Substitutions in a minibinder against a prevent-host-death protein from Propionibacteriales

The binder covers a surface of this prevent-host-death protein made of strands, their adjoining loops and a helical stretch, where acidic side chains lie among nonpolar ones. The binder has 83 residues and meets this surface mainly with its second and third helices. All structures here are predicted, and every binding outcome is computed from them rather than measured.

Target sequence, possibly one domain of the protein: MTNGTLSYDSVAEARANFKDLSVAASEGRPARYMREGKSVAVVDLDRLVRTVALLHPAKAEVFHEDDAVGLAIPELGLAVEGDTLDDAVVDMVEALRDYAQDWVDHLRTASNHSDNWGVVQIIEGSDDAYLTKWILGQVS

Starting binder sequence: QELEEAFREMREVLEEFEFHAGPDNPLVAFYARQLEASERQIERINRRGDPNNPRLYKRLLIAMRYLLESLKESEEEYLARRQ

Co-folded model of the target and the binder:
Amino acid sequence: MTNGTLSYDSVAEARANFKDLSVAASEGRPARYMREGKSVAVVDLDRLVRTVALLHPAKAEVFHEDDAVGLAIPELGLAVEGDTLDDAVVDMVEALRDYAQDWVDHLRTASNHSDNWGVVQIIEGSDDAYLTKWILGQVS
Amino acid sequence: QELEEAFREMREVLEEFEFHAGPDNPLVAFYARQLEASERQIERINRRGDPNNPRLYKRLLIAMRYLLESLKESEEEYLARRQ
């Protein structure tokens, strides 16, 4: 029985012990291995998303107008509008999912987009309900 | 005014980037889609509300300026890598 921290020096060792890595991650224990000189962590997805969401708020801005609601996340260059706030949030969720897809496919290596990896973890790891809370500043 | 100037500048920078990198470059395509989406949002807002609603236009301006800065950085990186 090893201690509570799992660390493997190679991909081959990690592969041979990936069940133990997965169990450690699910329990919130430190789990890592080395690949090509870099340390790679194995982390429970839900824990990762909730942690990053607290560190990286959307900073969304809501604007109520006579016959529309505007919603913007300026740091991502995203702005939408809808007839109601609920409509605008639906459109913003779609815009965020489109951004995350573009990031994965094309933008992640551009130096001015690569630092958005944390926001992409939030978007890709959240259902619409949690992402709605994140947009509205309601995560804790 | 400021929002119209931001759209004009974004079109100009995007055309320059497209000239150097081609319309099929993924970053060119991404920014083209964002510009088109922003143009549709302005048209929708103009149809629905007072075109002098300064808060809505100001927030779109903030988003456009972020997008414009991002576009300029992507072009600069592309040109630097061509050397």

All substitutions are in the binder, and each trial is built from and compared with the best design so far, initially the starting sequence.

Trial 1 makes P26Q/Q34S/R48H/Y66N. In helix 2, P26 rests against target H106, Q34 has no lasting contact and R48 forms a salt bridge with target D83. In helix 3, Y66 lies against target P74 and E75. The variant is predicted to be the weaker binder. It cannot be placed reliably on the target, so its contacts are unknown and no single substitution can be blamed.

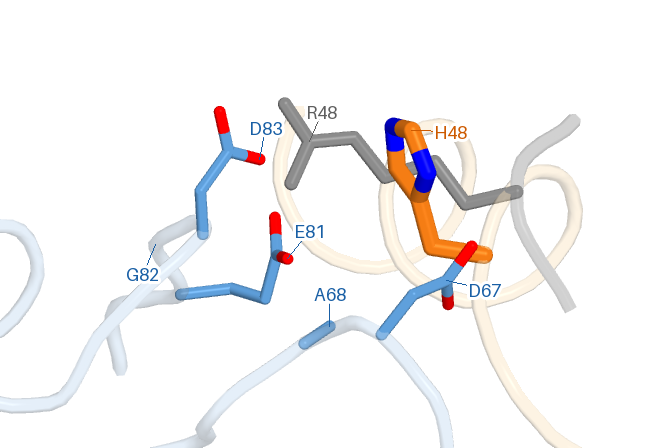
R48H near target D67, E81 and D83, with the old side chain gray, the new one orange and target residues blue. Dashes in these pictures mark polar contacts in a single prediction; the text counts only contacts that most of the models share.

Trial 2 models I62L, where the helix 3 isoleucine contacts target P74. Predicted binding appears unaffected. Leucine meets the same proline, suggesting that either nonpolar shape serves.

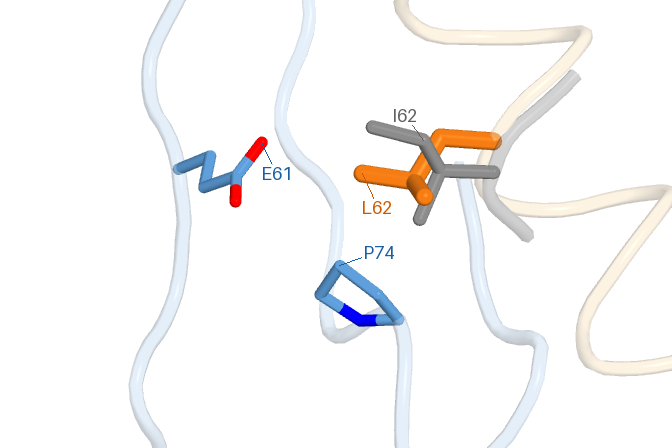
I62L with target E61 and P74.

Trial 3 makes Y66G, removing the ring that lies against target P74 and E75. Computed affinity is essentially unchanged. The variant's placement is uncertain, however, so this is weak evidence that the ring is dispensable.

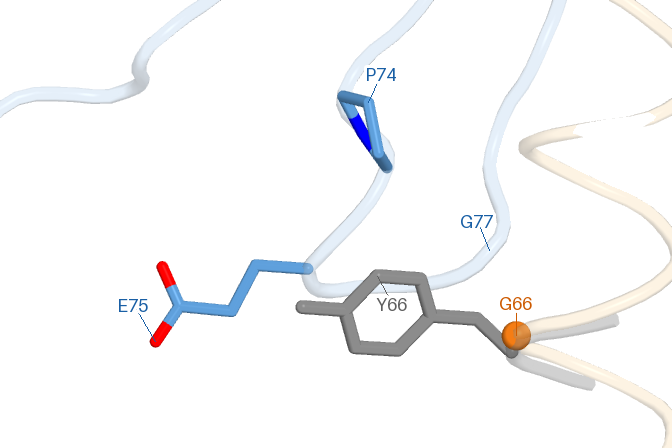
Y66G with target P74, E75 and G77.

Trial 4 combines F30Y/R33Q/I45M/A63L. In helix 2, F30 nestles against target Y99, L107 and H113, R33 pairs with target D102, and I45 grazes target E81. A63, in helix 3, lightly contacts target G77 and A79. The combination is predicted to impair binding. No dependable arrangement of the complex emerges. Leucine might crowd the target backbone at position 63, but its effect is not isolated.

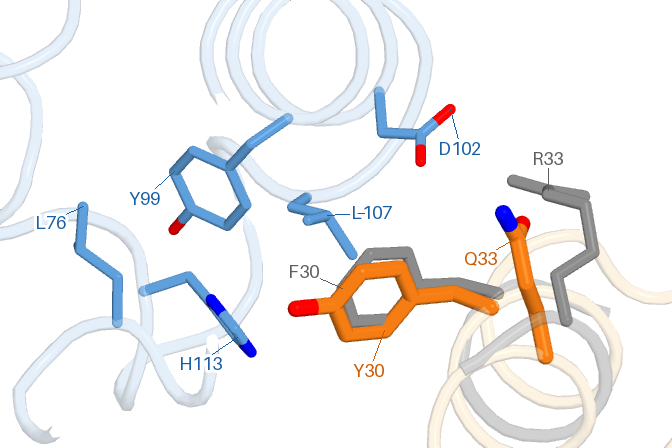
F30Y and R33Q with target Y99, D102, L107 and H113.

Trial 5 makes N53V/R55G/I62L/E77D. Loop residue N53 touches and hydrogen-bonds to target E65. In helix 3, R55 grazes that glutamate, I62 contacts target P74, and E77 lies against target S111, with hydrogen bonds to its side chain and backbone. This variant is predicted to be a much stronger binder and becomes the best design so far.

V53 rests against target E65, G55 makes a backbone hydrogen bond to it, L62 brushes target E61, and D77 keeps a hydrogen bond to target S111. The binder's Y66 gains contact with target L76 and G77 and a hydrogen bond to the E75 backbone. Glycine may let the start of helix 3 approach the target more closely, but the credit belongs to the set, in which I62L alone was neutral.

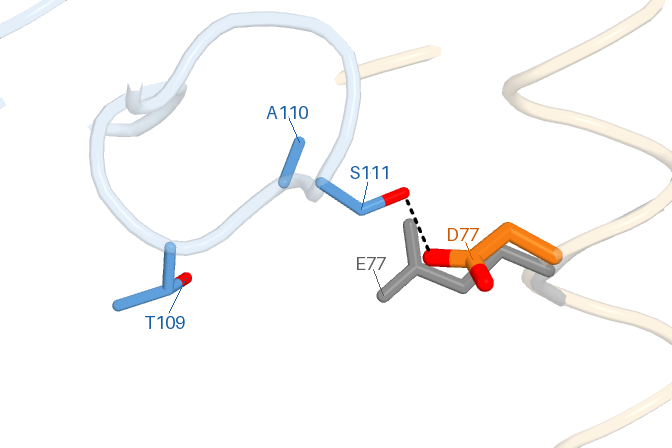
E77D with target T109, A110 and S111.

Trial 6 models K58R, where the helix 3 lysine lies against target F63. It appears to enhance predicted binding and is carried forward. The arginine has no persistent target contact, while the binder's Q41 gains a hydrogen bond to target E81. Contacts at position 58 do not explain the gain.

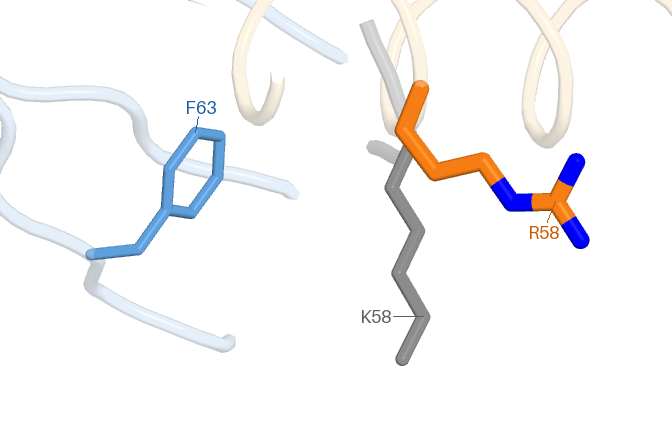
K58R with target F63.

Trial 7 makes L60M, at a helix 3 leucine that only skims target A79. The computed result is a large loss in affinity. Methionine contacts target A72, the binder shifts on the target, and Q41 loses its hydrogen bond to target E81. The branched leucine may support a seating of the helix that the longer, flexible methionine disturbs.

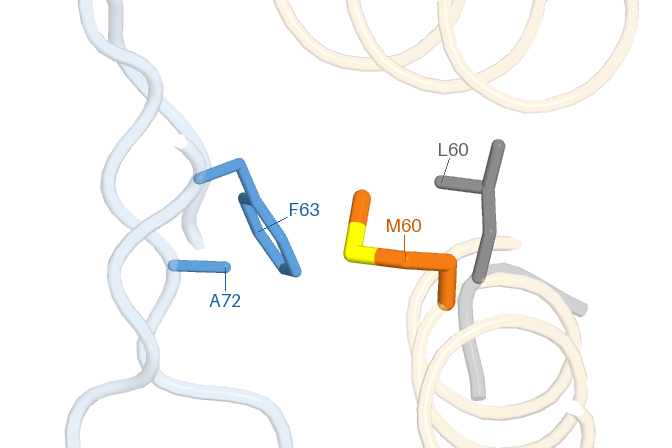
L60M with target F63 and A72, the old binder overlaid on the new pose.

Trial 8 makes R59A. This helix 3 arginine forms a salt bridge with target E61 and contacts target F63 and A72. The substitution greatly improves predicted binding and joins the best design so far. Alanine sits against target F63 and G70. The binder's L56 now reaches target A68 and V69, and R58 meets target F63, although Q41 loses a hydrogen bond to the target A79 backbone. A small side chain probably lets the helix settle against the strands, a fit worth more than the salt bridge.

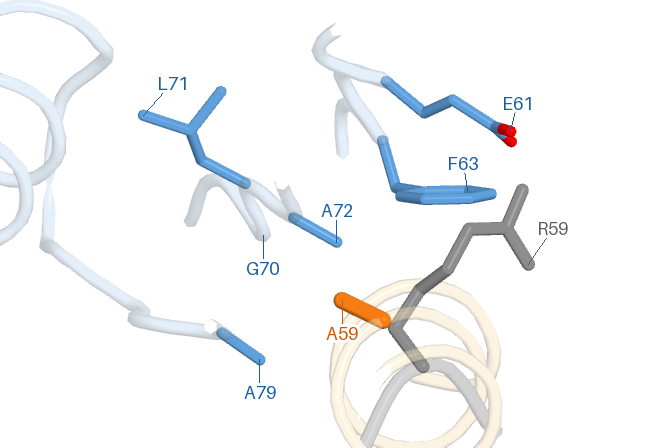
R59A with target E61, F63, G70 and A72.

Trial 9 makes F30Y alone, at the ring touching target Y99, D102, L107 and H113. The variant is predicted to be neither stronger nor weaker. Tyrosine keeps the same neighbors, so its hydroxyl seems tolerated, and F30Y by itself is unlikely to explain the loss in trial 4.

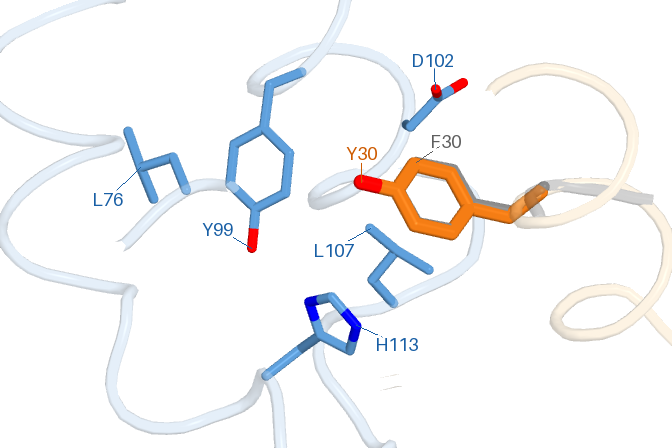
F30Y with target Y99, D102, L107 and H113.

Trial 10 models A37K, at a helix 2 alanine with no lasting target contact. Predicted binding appears unaffected. Lysine forms a salt bridge with target D98, whose benefit may be offset by the cost of immobilizing the side chain and displacing water.

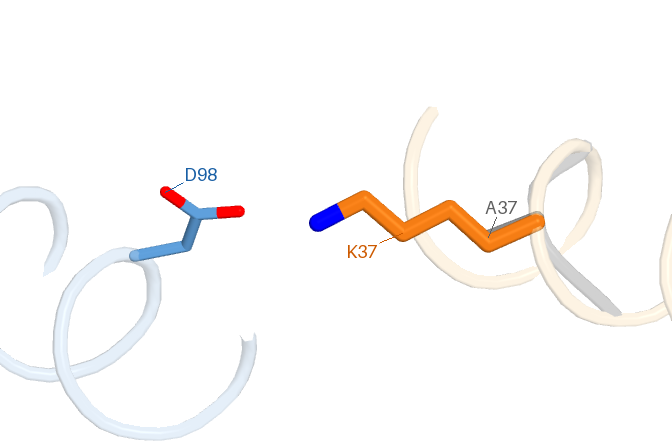
A37K with target D98.

Trial 11 makes Q41M, where the helix 2 glutamine touches target A79 and hydrogen-bonds to target E81. Computed affinity stays about level. Methionine lies along target A79, V80 and E81. The binder's R48 gains a salt bridge to target E81 and a hydrogen bond to the G82 backbone, while I45 loses contact with target E81. These exchanges plausibly cancel.

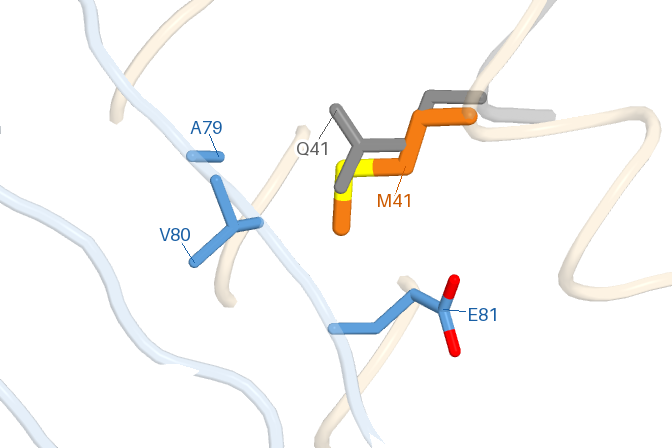
Q41M with target A79, V80 and E81.

Trial 12 makes N52L, at a loop residue that grazes target E65. It hardly moves predicted binding. Leucine stays just as peripheral, probably too distant for its nonpolar surface to matter.

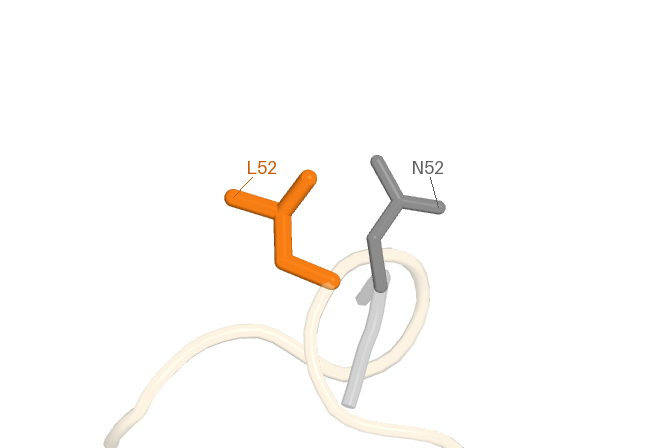
N52L, with no target residue close enough to be drawn.

Trial 13 makes R44Q, at a helix 2 arginine salt-bridged to target E81. The variant is expected to bind about equally well. Glutamine only brushes that glutamate and Q41 loses its hydrogen bond to it, but the binder's R48 takes up the salt bridge, which may compensate.

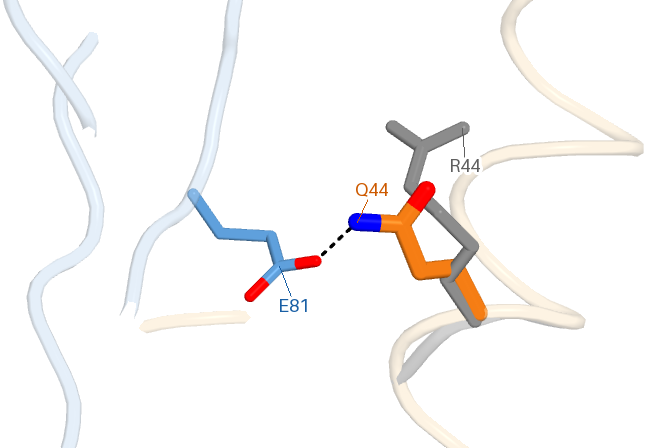
R44Q with target E81.

Trial 14 models Y66N alone, where the tyrosine now covers target P74 through G77. It appears to leave predicted binding unchanged. Asparagine contacts target P74, E75 and G77 and hydrogen-bonds to their backbone. Polar bonds may replace ring contact, though the uncertain glycine result hints that this side chain simply matters little.

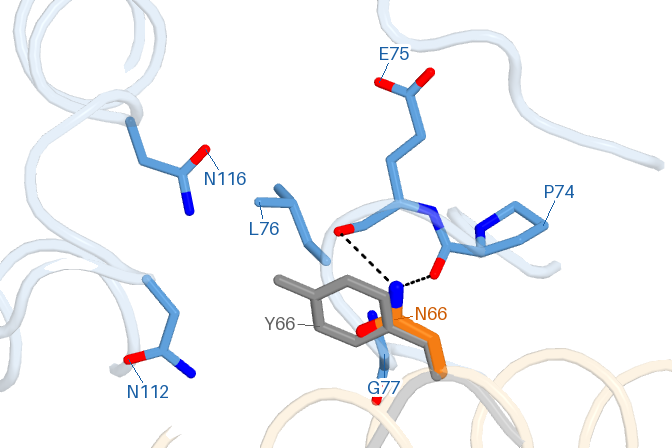
Y66N with target P74, E75, L76 and G77.

Trial 15 makes R33Y, at the arginine paired with target D102. There is no clear change in computed affinity. Tyrosine merely skims target D98, F30 loses contact with target D102, and the binder's S70 loses a hydrogen bond to target H113. The contacts do not explain why these losses cost so little.

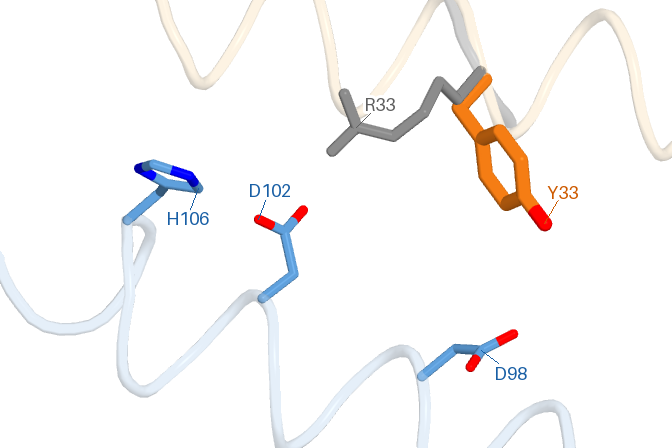
R33Y with target D98, D102 and H106.

Trial 16 makes V53L, at the loop valine resting against target E65. It does not appreciably move predicted binding. Leucine keeps that contact and L56 gains one with target G70, suggesting room for either aliphatic side chain.

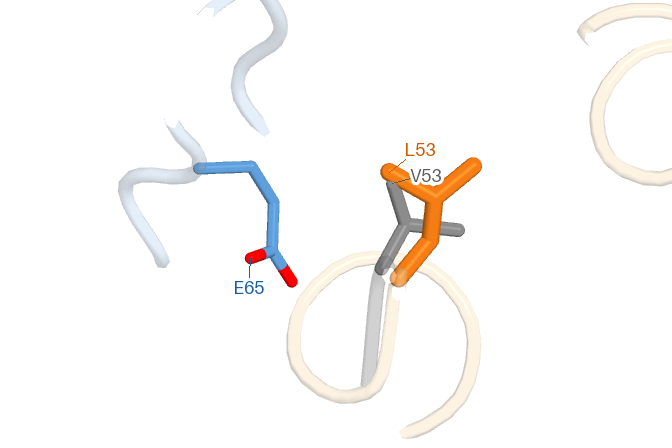
V53L with target E65.

Trial 17 combines Q34M/R44N/L56A/S74L. Q34 grazes target D102 and R44 pairs with target E81. In helix 3, L56 fits against target E65, A68, V69 and E81, and S74 hydrogen-bonds to target N112. The variant is predicted to be a much weaker binder.

All the new side chains touch the target only faintly: M34 at G77 and L78, N44 at E81, A56 at G70 and E81, and L74 at A110 through N112. The binder's Y31 loses its hydrogen bond to target N112, Q41 trades its contacts with target A79 and E81 for a hydrogen bond to the A79 backbone, and D50 comes near the like-charged target D67. Losing the leucine's bulk and the serine's hydroxyl are plausible causes, but neither is isolated.

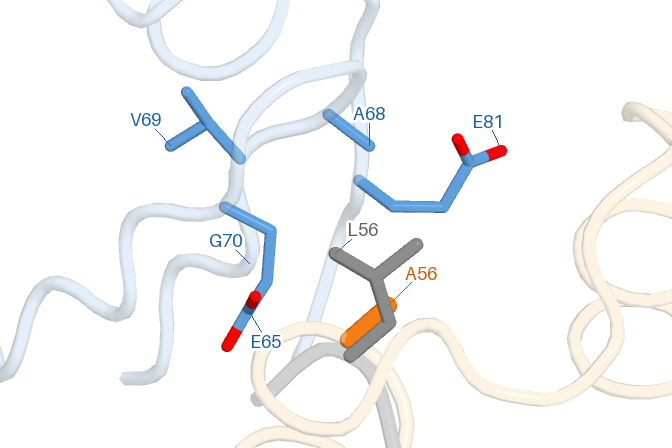
L56A with target E65, A68, V69, G70 and E81.

The best design overall comes from trial 8 and carries N53V/R55G/K58R/R59A/I62L/E77D. It is predicted to bind far better than the starting design, with a confidently modeled interface.

Final binder sequence: QELEEAFREMREVLEEFEFHAGPDNPLVAFYARQLEASERQIERINRRGDPNVPGLYRALLLAMRYLLESLKESEEDYLARRQ

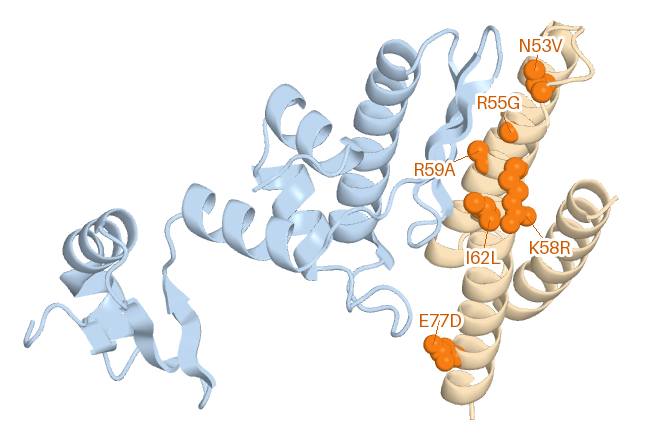
The final complex, with the target pale blue, the binder pale orange and side chains that differ from the start shown as orange spheres.

The predictions favor a close fit of helix 3 against the target's strands. The clearest single preferences are alanine over arginine at binder position 59, facing target F63 and G70, leucine over methionine at 60 and, less explicably, arginine over lysine at 58. Around them, the favored design has an aliphatic residue at 53 and glycine at 55 beside target E65, leucine at 56 against target A68 and V69, and a small A63 against target G77 through A79, although the individual contributions are unresolved.

Further along, an aromatic ring at binder position 30 covers target Y99 and L107, while the polar Y31, S70, S74 and D77 hydrogen-bond to the target loop from S111 to H113. Positions 33, 37, 41, 44, 52, 62 and 66 accept the single substitutions tried, and adding a salt bridge to this acidic surface brings no assured gain. The predictions argue for avoiding long side chains at 59 and 60, and for caution in stripping nonpolar bulk from 56 or hydrogen bonds from around target N112.